Antibody Fv variants against a bacterial plasmid stabilization protein

Target, a bacterial plasmid stabilization protein: MQLEILESARDDLSTGFEFYARKEPWLGPYFLETVFSAIESLKLHAGAHRKVYGYHRALTDRFPYAIYYSYEPPRVRIRAVVDCRRDPSWISAHLRG

Starting Fv, numbered sequentially along each chain: VH: QVQLQESGPGLVKPSETLSLTCTVSGFDIDIDFSHWVRQAPGKGLEWLGVISREGRTHYNTPFTSRLTISVDTSKNQFSLKLSSVTAADTAVYYCARPDISLEFHWGQGTLVTVSS VL: EIVLTQSPDFQSVTPKEKVTITCRASQSVGKYLHWYQQKPDQSPKLLIKHASTLLSGIPSRFSGSGSGTDFTLTINSLEAEDAATYYCQQIYAYPYTFGQGTKLEIK

Computed backbone of the complex, before any changes:
């Protein structure tokens, strides 16, 4: 399986890391560890998640974040990593561009 | 696989500006935090600073007045400028980037000598 | 700034012996500590991430343990190629910092 983190998702990860690190320094690396764990699960589960806004959506287990990805075997492309609590219109706009 | 390569002059005169560029390839799991680390001959590793994809920087305290890190995402490059160098700035300079698991990938390093 | 203090600074070791290197942090860093190996004229090579997770391709004789302020790198049966300088690094908070290094030589 080939994993690619698209530019928009790299922005999301950088923003999320800094957001949580401002709360407590250790929350930055903890956030990334949580997202990485969810991305690693895609080695087993890619393509099995329901599509939302045209992308598969996988949930993280320790943060209210979702991973939106496309799966074109053998490639998994991470499109966005976003807070699930955001307004749906914001999320759909974020996935468009 | 992330690959990093440092480039720049190996010799810099005292009081001048040390300038290095790191070229990055293989971004599949990279999160775009770009770091510079140096190591004086026979000495330990010294973290200099980091720049985010958005251009936000954090510099190690001794370097806040002399260090500038910048990023050019269109060229997949980030750079270091260290002003007013002295012999104490002679070191091997490494660029490094973590992947999402915070595993750091390092360049091969480039020796910069500060000498008349 | 979080200071990392390694012990010992230097150790001369017979092959096949067990080696223990410690790293103590001036404040808790949780598990956010890495161990590197550096041979002369080479870049640092990551051995262990997050205190105890051994990287792919690193021999199983290497292990790490600890959390909070006290961390240990162990080499269970030293090989000749393990002669190197070893560094701990905290990745808990900026500025990231390294221990001063532990030089390991073969008798």
């Amino acid at each position: 399986m080939q994993l690619e983190i698209l530019e928009s998702a790299r922005d999301d990860l950088s923003t999320g890391f800094e957001f949580y690190a401002r709360k407590e320094p250790w929350l930055g690396p903890y956030f990334l560890e949580t997202v990485f764990s969810a991305i690693e699960s895609l080695k087993l589960h890619a393509g099995a998640h329901r599509k939302v806004y045209g992308y598969h959506r996988a949930l993280t287990d320790r943060f209210p974040y979702a991973i939106y990805y496309s799966y074109e075997p053998p490639r998994v492309r991470i499109r966005a990593v976003v807070d699930c609590r955001r307004d749906p219109s914001w999320i759909s706009a974020h996935l468009r561009g | 696989q992330v690959q990093l390569q440092e480039s720049g002059p190996g010799l810099v005169k005292p009081s001048e500006t040390l300038s290095l560029t790191c070229t990055v390839s293989g971004f599949d799991i990279d999160i775009d935090f770009s770091h510079w680390v140096r190591q004086a001959p026979g000495k330990g590793l010294e973290w200099l600073g980091v720049i985010s994809r958005e251009g936000r920087t954090h510099y190690n305290t001794p370097f806040t007045s002399r260090l500038t890190i910048s990023v050019d995402t269109s060229k997949n490059q980030f750079s270091l400028k260290l002003s007013s160098v002295t012999a104490a700035d002679t070191a091997v300079y490494y660029c490094a980037r973590p992947d999402i698991s915070l595993e750091f990938h390092w360049g091969q390093g480039t020796l910069v000598t500060v000498s008349s | 700034e979080i200071v990392l203090t390694q012990s010992p600074d230097f150790q001369s070791v017979t092959p096949k012996e067990k080696v223990t290197i410690t790293c103590r942090a001036s404040q808790s860093v949780g598990k956010y500590l890495h161990w590197y190996q550096q041979k002369p004229d080479q870049s640092p090579k990551l051995l262990i991430k997050h205190a105890s997770t051994l990287l792919s391709g690193i021999p199983s004789r290497f292990s790490g343990s600890g959390s909070g302020t006290d961390f240990t790198l162990t080499i269970n049966s030293l090989e000749a190629e393990d002669a190197a300088t070893y560094y701990c690094q905290q990745i808990y908070a900026y500025p990231y910092t390294f221990g001063q290094g532990t030089k390991l030589e073969i008798k």

All structures and binding effects described here were predicted by computation, and none was measured in a laboratory.

1. Heavy Arg56Leu with light Tyr96Phe scored far below the starting design, which remained the incumbent. Heavy Arg56 had formed a salt bridge with target Glu18, while light Tyr96 had only grazed target Phe17. The candidate could not be placed reliably on the target. Losing the charge pair was a plausible cause, but the effects of the two replacements could not be separated.

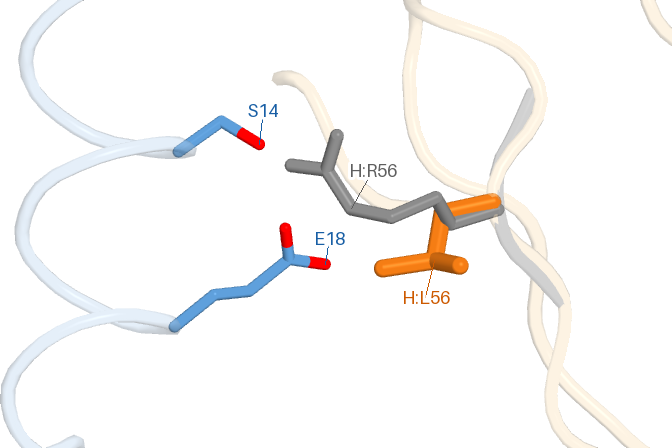
Heavy Arg56Leu, overlaid on the incumbent's pose near target Ser14 and Glu18, with the old side chain gray, the new one orange and target residues blue. Each close-up shows one of several predicted models, with close polar atoms joined by dashes; the text follows the consensus of the predictions, so the two can differ.

2. Heavy Arg53Leu with light Tyr32Phe was predicted to destabilize the complex severely and was dropped. Heavy Arg53 had lain against target Glu7 and Asp11, forming salt bridges with both. Light Tyr32 had rested on target Pro29 and Tyr30 and hydrogen-bonded to Glu33. No dependable pose emerged, but both replacements removed polar groups that had faced acidic residues, which may have explained the result.

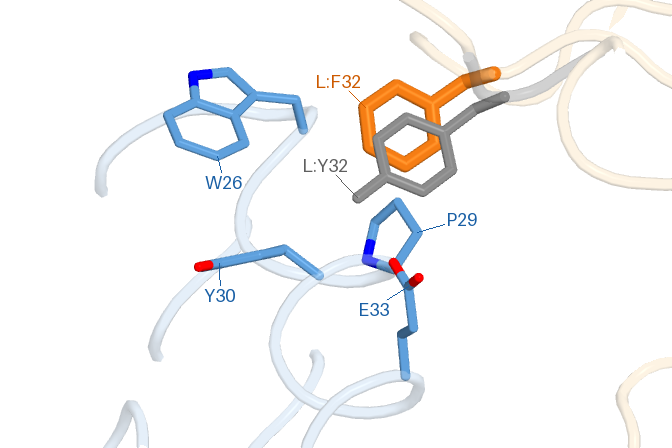
Light Tyr32Phe, overlaid on the incumbent's pose beside target Trp26, Pro29, Tyr30 and Glu33.

3. Light Ile91Val came out far behind in the prediction, and the starting design stood. The isoleucine had made only marginal contact with target Pro29, and the candidate's position on the target was uncertain. So slight a contact did not explain the heavy cost of removing one methyl group.

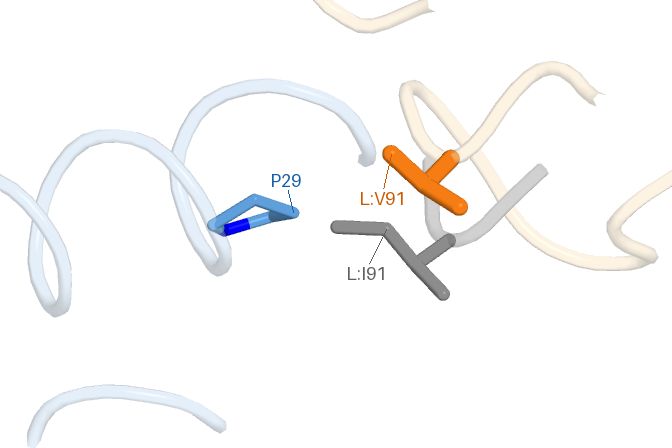
Light Ile91Val next to target Pro29.

4. Heavy Asp28Ser with heavy Glu54Arg was expected to enhance affinity, and this candidate became the incumbent. Heavy position 28 kept its backbone-to-backbone hydrogen bond with target Ile5. Heavy Glu54 had hydrogen-bonded to target Ser14 but sat close to the negative charges of target Asp11 and Glu18. The arginine bonded to target Thr15 instead, and heavy Ser52 gained a hydrogen bond to target Glu18. Relief of charge repulsion may have contributed, although neither replacement was tested alone.

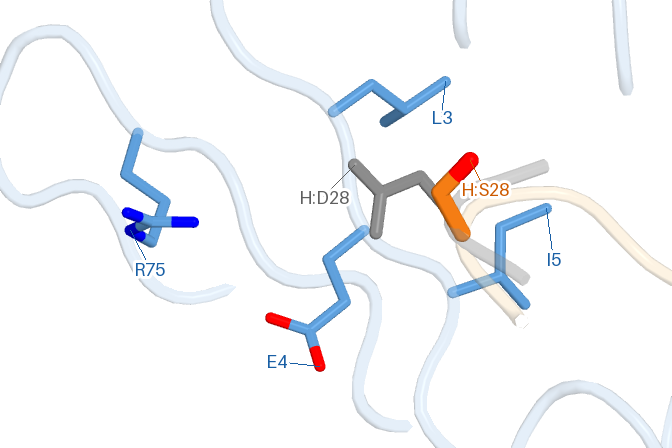
Heavy Asp28Ser with target Leu3, Glu4, Ile5 and Arg75.

5. Heavy Asp30Glu with heavy Leu102Met scored about level with the incumbent and was not kept. Either acid at heavy position 30 merely brushed target Arg10. Heavy Leu102 had packed against target Pro29 and Leu32, whereas methionine only just reached Leu32. The thinner packing carried no evident net cost in this pairing.

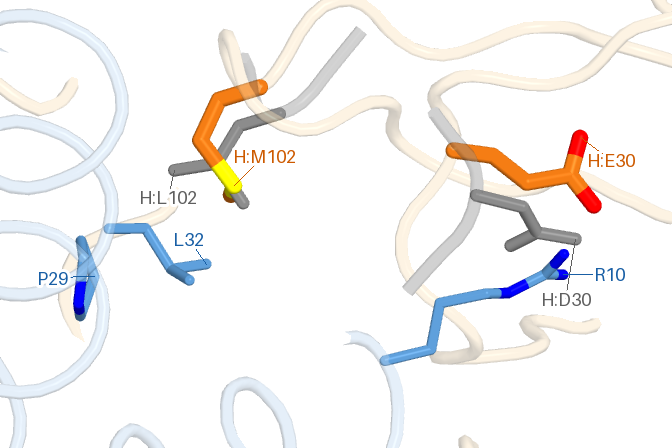
Heavy Leu102Met and Asp30Glu near target Arg10, Pro29 and Leu32.

6. Heavy Ile100Leu was expected to reduce affinity, so isoleucine stayed. From CDR-H3, it had reached across a hydrophobic patch formed by target Ile5, Leu13 and Phe36. Leucine retained only Phe36. Because the two side chains are the same size, the result suggested that this patch was sensitive to shape and better matched by isoleucine's branch near the backbone.

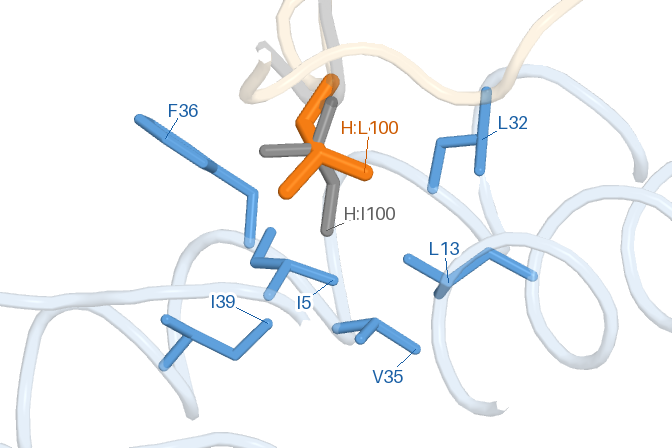
Heavy Ile100Leu among target Ile5, Leu13, Leu32, Val35, Phe36 and Ile39.

7. Heavy Ile29Leu came out ahead in the prediction and was carried forward. This CDR-H1 position lay against the target's strand residues Leu3 and Ile5 both before and after, while light Tyr32 picked up packing with target Trp26. Leucine may have let the Fv sit a little differently, but its own unchanged partners did not account for the gain.

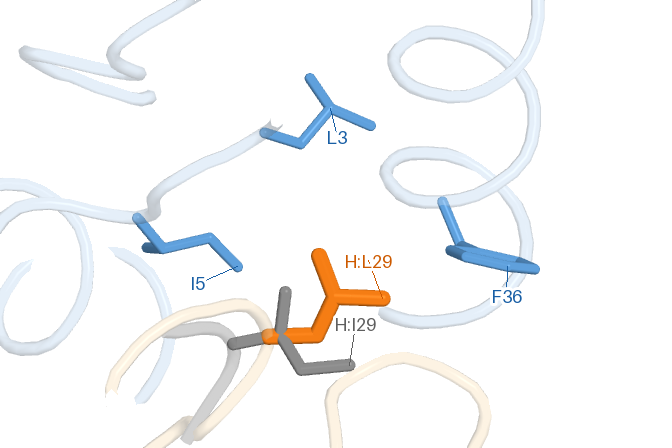
Heavy Ile29Leu beside target Leu3, Ile5 and Phe36.

8. Heavy Ser28Ile with light Tyr96Val was expected to hurt binding greatly and was set aside. The backbone hydrogen bond from heavy position 28 to target Ile5 gave way to one with target Arg10, and light position 96 lost its faint contact with target Phe17. Heavy Ile31 gained packing with target Leu32, but heavy Ile100 came away from target Ile5 and Leu13, and light Tyr32 from target Trp26. These scattered changes suggested a shift of the whole interface that could not be assigned to either replacement.

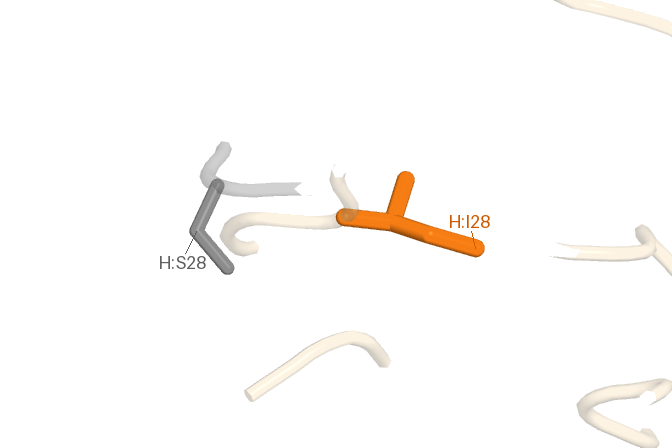
Heavy Ser28Ile, with the incumbent overlaid on the candidate's pose and no target residue near enough to be drawn.

9. Light Lys31Ser with light Tyr32Phe left predicted affinity about unchanged, and the incumbent held. Serine gave up the lysine's salt bridge to target Glu33 and found no lasting partner. The ring at light position 32 stayed on target Pro29 while exchanging Trp26 for Tyr30. The salt bridge appeared dispensable here, as charge pairs exposed to water often are.

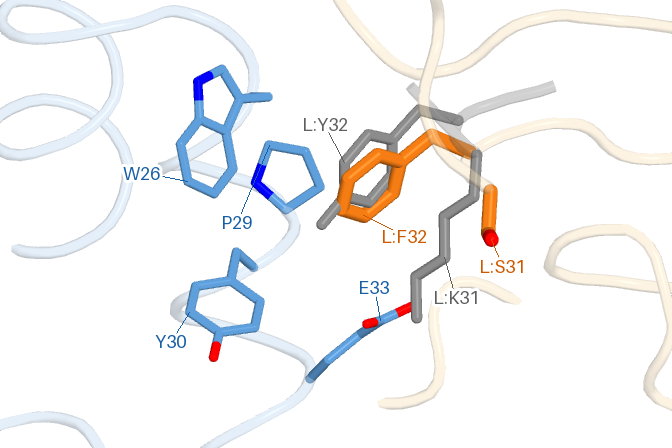
Light Tyr32Phe and Lys31Ser with target Trp26, Pro29, Tyr30 and Glu33.

10. Light Tyr92Phe came out roughly even in the prediction and was not adopted. The CDR-L3 tyrosine had leaned on target Pro25 and Trp26, and phenylalanine kept the Trp26 contact. The aromatic ring seemed to be sufficient without its hydroxyl.

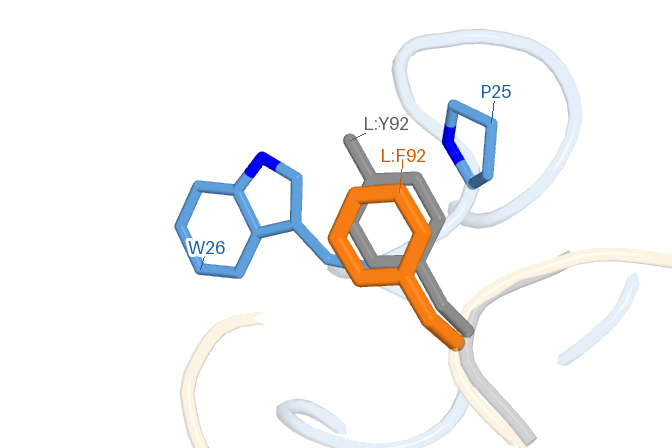
Light Tyr92Phe next to target Pro25 and Trp26.

11. Heavy Pro98Met was predicted to stabilize the complex substantially, making this candidate the incumbent. The CDR-H3 proline had had no persistent target contact, and methionine only skimmed target Leu32. More changed in CDR-H1, where heavy Leu29 traded target Ile5 for Phe36 and heavy Ile31 settled against target Ile5 and Leu32. The backbone hydrogen bond from heavy Ser28 to target Ile5 disappeared, as did the bond from heavy Ser52 to target Glu18. The benefit was probably indirect: a longer, more flexible residue may have allowed the neighboring loops to fit the hydrophobic patch better.

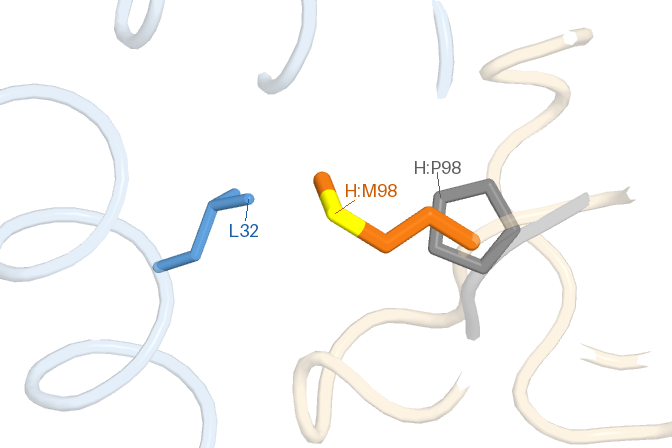
Heavy Pro98Met near target Leu32.

12. Heavy Ser52Asn was expected neither to help nor to hurt appreciably, so serine was retained. Asparagine turned a glancing contact with target Ser14 into fuller packing. Heavy Phe33, Arg54 and His58 also gained packing with target Leu32, Ser14 and Glu18, respectively. Why these added contacts brought no advantage was unclear.

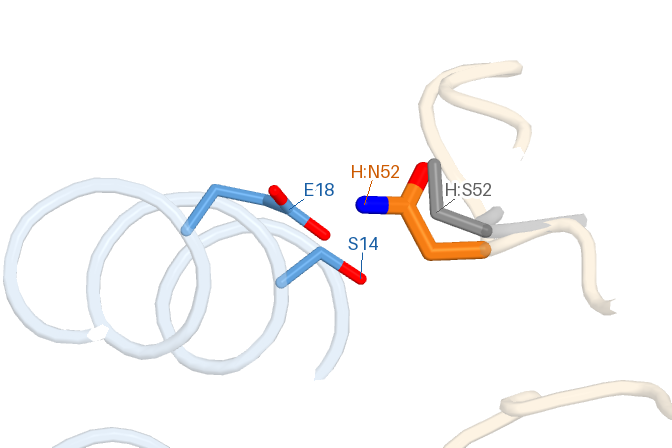
Heavy Ser52Asn with target Ser14 and Glu18.

13. Light Tyr32Phe, this time alone, scored about the same as the incumbent and was not carried forward. Tyrosine had contacted target Trp26, Pro29, Tyr30 and Glu33, with a hydrogen bond to the last. Phenylalanine kept only Pro29 and Tyr30. Heavy Leu102 and light His50 also lost their packing with target Glu33, and heavy His58 its hydrogen bond to target Glu18. As in candidate 9, contacts with target Glu33 seemed to matter little. This tolerance also pointed to heavy Arg53Leu as the likelier cause of the drop in candidate 2, though the background had since changed.

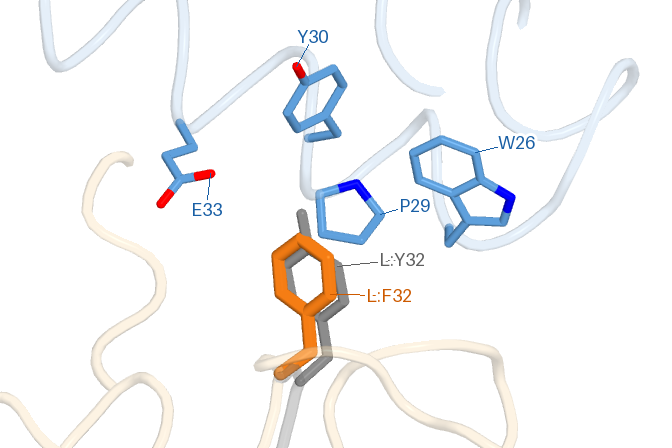
Light Tyr32Phe among target Trp26, Pro29, Tyr30 and Glu33.

14. Heavy Asp30Asn made little difference to predicted affinity, and the incumbent stayed. Aspartate had engaged target Arg10 through a salt bridge and a backbone hydrogen bond, whereas asparagine only grazed target Ile5 and Arg10. Heavy Asp32 gained packing with that arginine, heavy Arg53 came near its like charge, and heavy Ile31 lost target Ile5. Heavy Asp32 may have been enough to balance the target's charge.

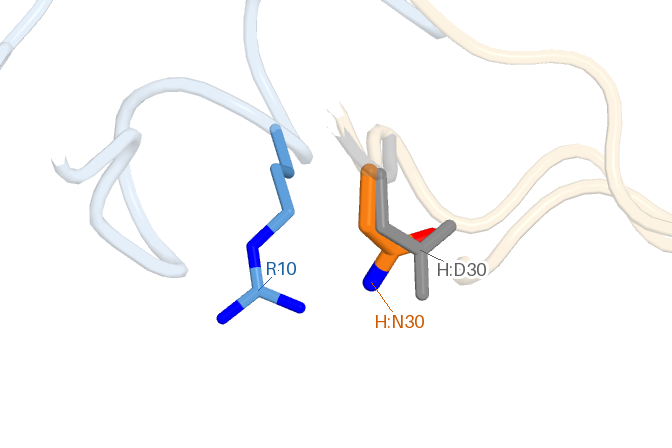
Heavy Asp30Asn beside target Arg10.

15. Heavy Phe33Pro with heavy Ser52Thr was expected to reduce affinity sharply and was discarded. Heavy Phe33 had covered target Ser14 and Phe17, while heavy Ser52 had scarcely reached target Ser14. No trustworthy model of the new complex was obtained. Proline removed an aromatic surface and could have distorted CDR-H1, but a contribution from the threonine could not be excluded.

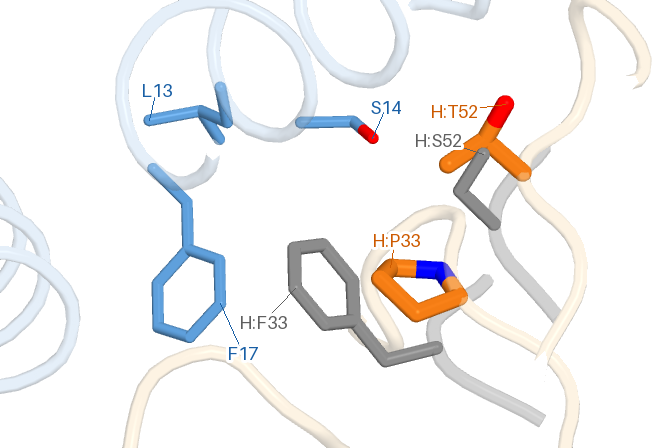
Heavy Phe33Pro and Ser52Thr near target Leu13, Ser14 and Phe17.

16. Heavy His58Phe came out about level in the prediction, leaving histidine in place. Its hydrogen bond to target Glu18 was lost, and phenylalanine made no consistent contact. Heavy Ser52 bonded to that glutamate instead, which may have compensated.

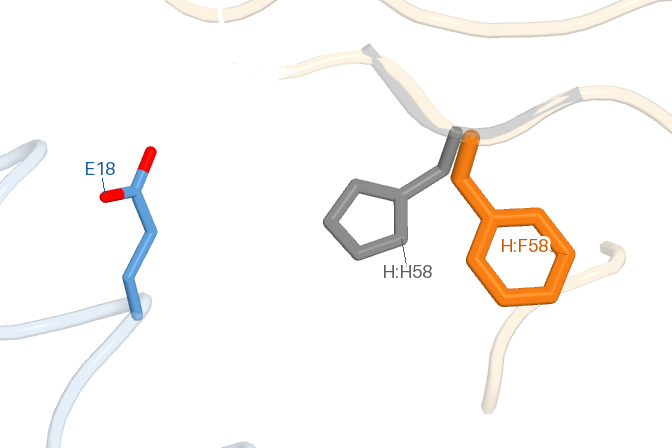
Heavy His58Phe next to target Glu18.

The best design overall was candidate 11, which scored far above the start. It carried heavy Asp28Ser, Ile29Leu, Glu54Arg and Pro98Met with an unchanged light chain, and its interface was modelled with confidence.

Final sequence: VH: QVQLQESGPGLVKPSETLSLTCTVSGFSLDIDFSHWVRQAPGKGLEWLGVISRRGRTHYNTPFTSRLTISVDTSKNQFSLKLSSVTAADTAVYYCARMDISLEFHWGQGTLVTVSS VL: EIVLTQSPDFQSVTPKEKVTITCRASQSVGKYLHWYQQKPDQSPKLLIKHASTLLSGIPSRFSGSGSGTDFTLTINSLEAEDAATYYCQQIYAYPYTFGQGTKLEIK

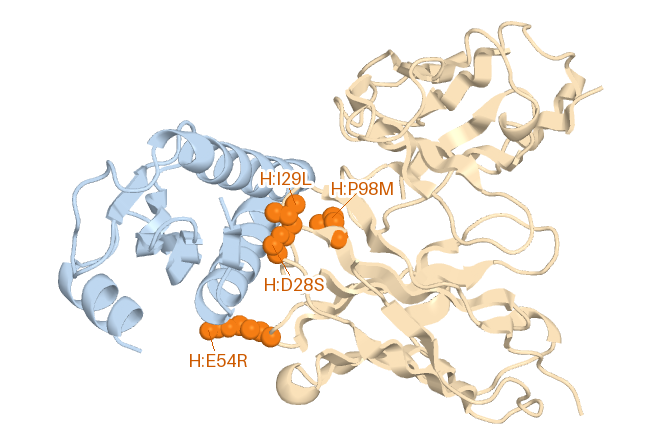
The whole final complex, with the target pale blue, the binder pale orange and side chains that differ from the start as orange spheres.

For this target, the predictions favored a closely fitted hydrophobic center supplied by the heavy chain. Heavy Leu29, Ile31 and Ile100 covered target Ile5, Leu13, Leu32, Val35 and Phe36, while heavy Phe33 lay on target Ser14 and Phe17. Shape appeared to matter, since leucine was preferred at heavy position 29 and isoleucine at heavy 100. Methionine was strongly preferred to proline at heavy 98 despite little direct contact.

Opposite the target's acidic Glu7, Asp11 and Glu18, the favored designs carried positive charge in CDR-H2, with heavy Arg53 and Arg56 forming salt bridges and Arg54 replacing an acid. Heavy Asp32 supplied a negative partner for target Arg10. Light positions 32 and 92 accepted either tyrosine or phenylalanine around target Trp26 and Pro29, and the polar contacts of heavy Asp30, heavy His58 and light Lys31 appeared optional. The predictions argued against shortening light Ile91 and, on the evidence of paired replacements only, against removing heavy Arg53, Arg56 or Phe33, or combining isoleucine at heavy 28 with valine at light 96.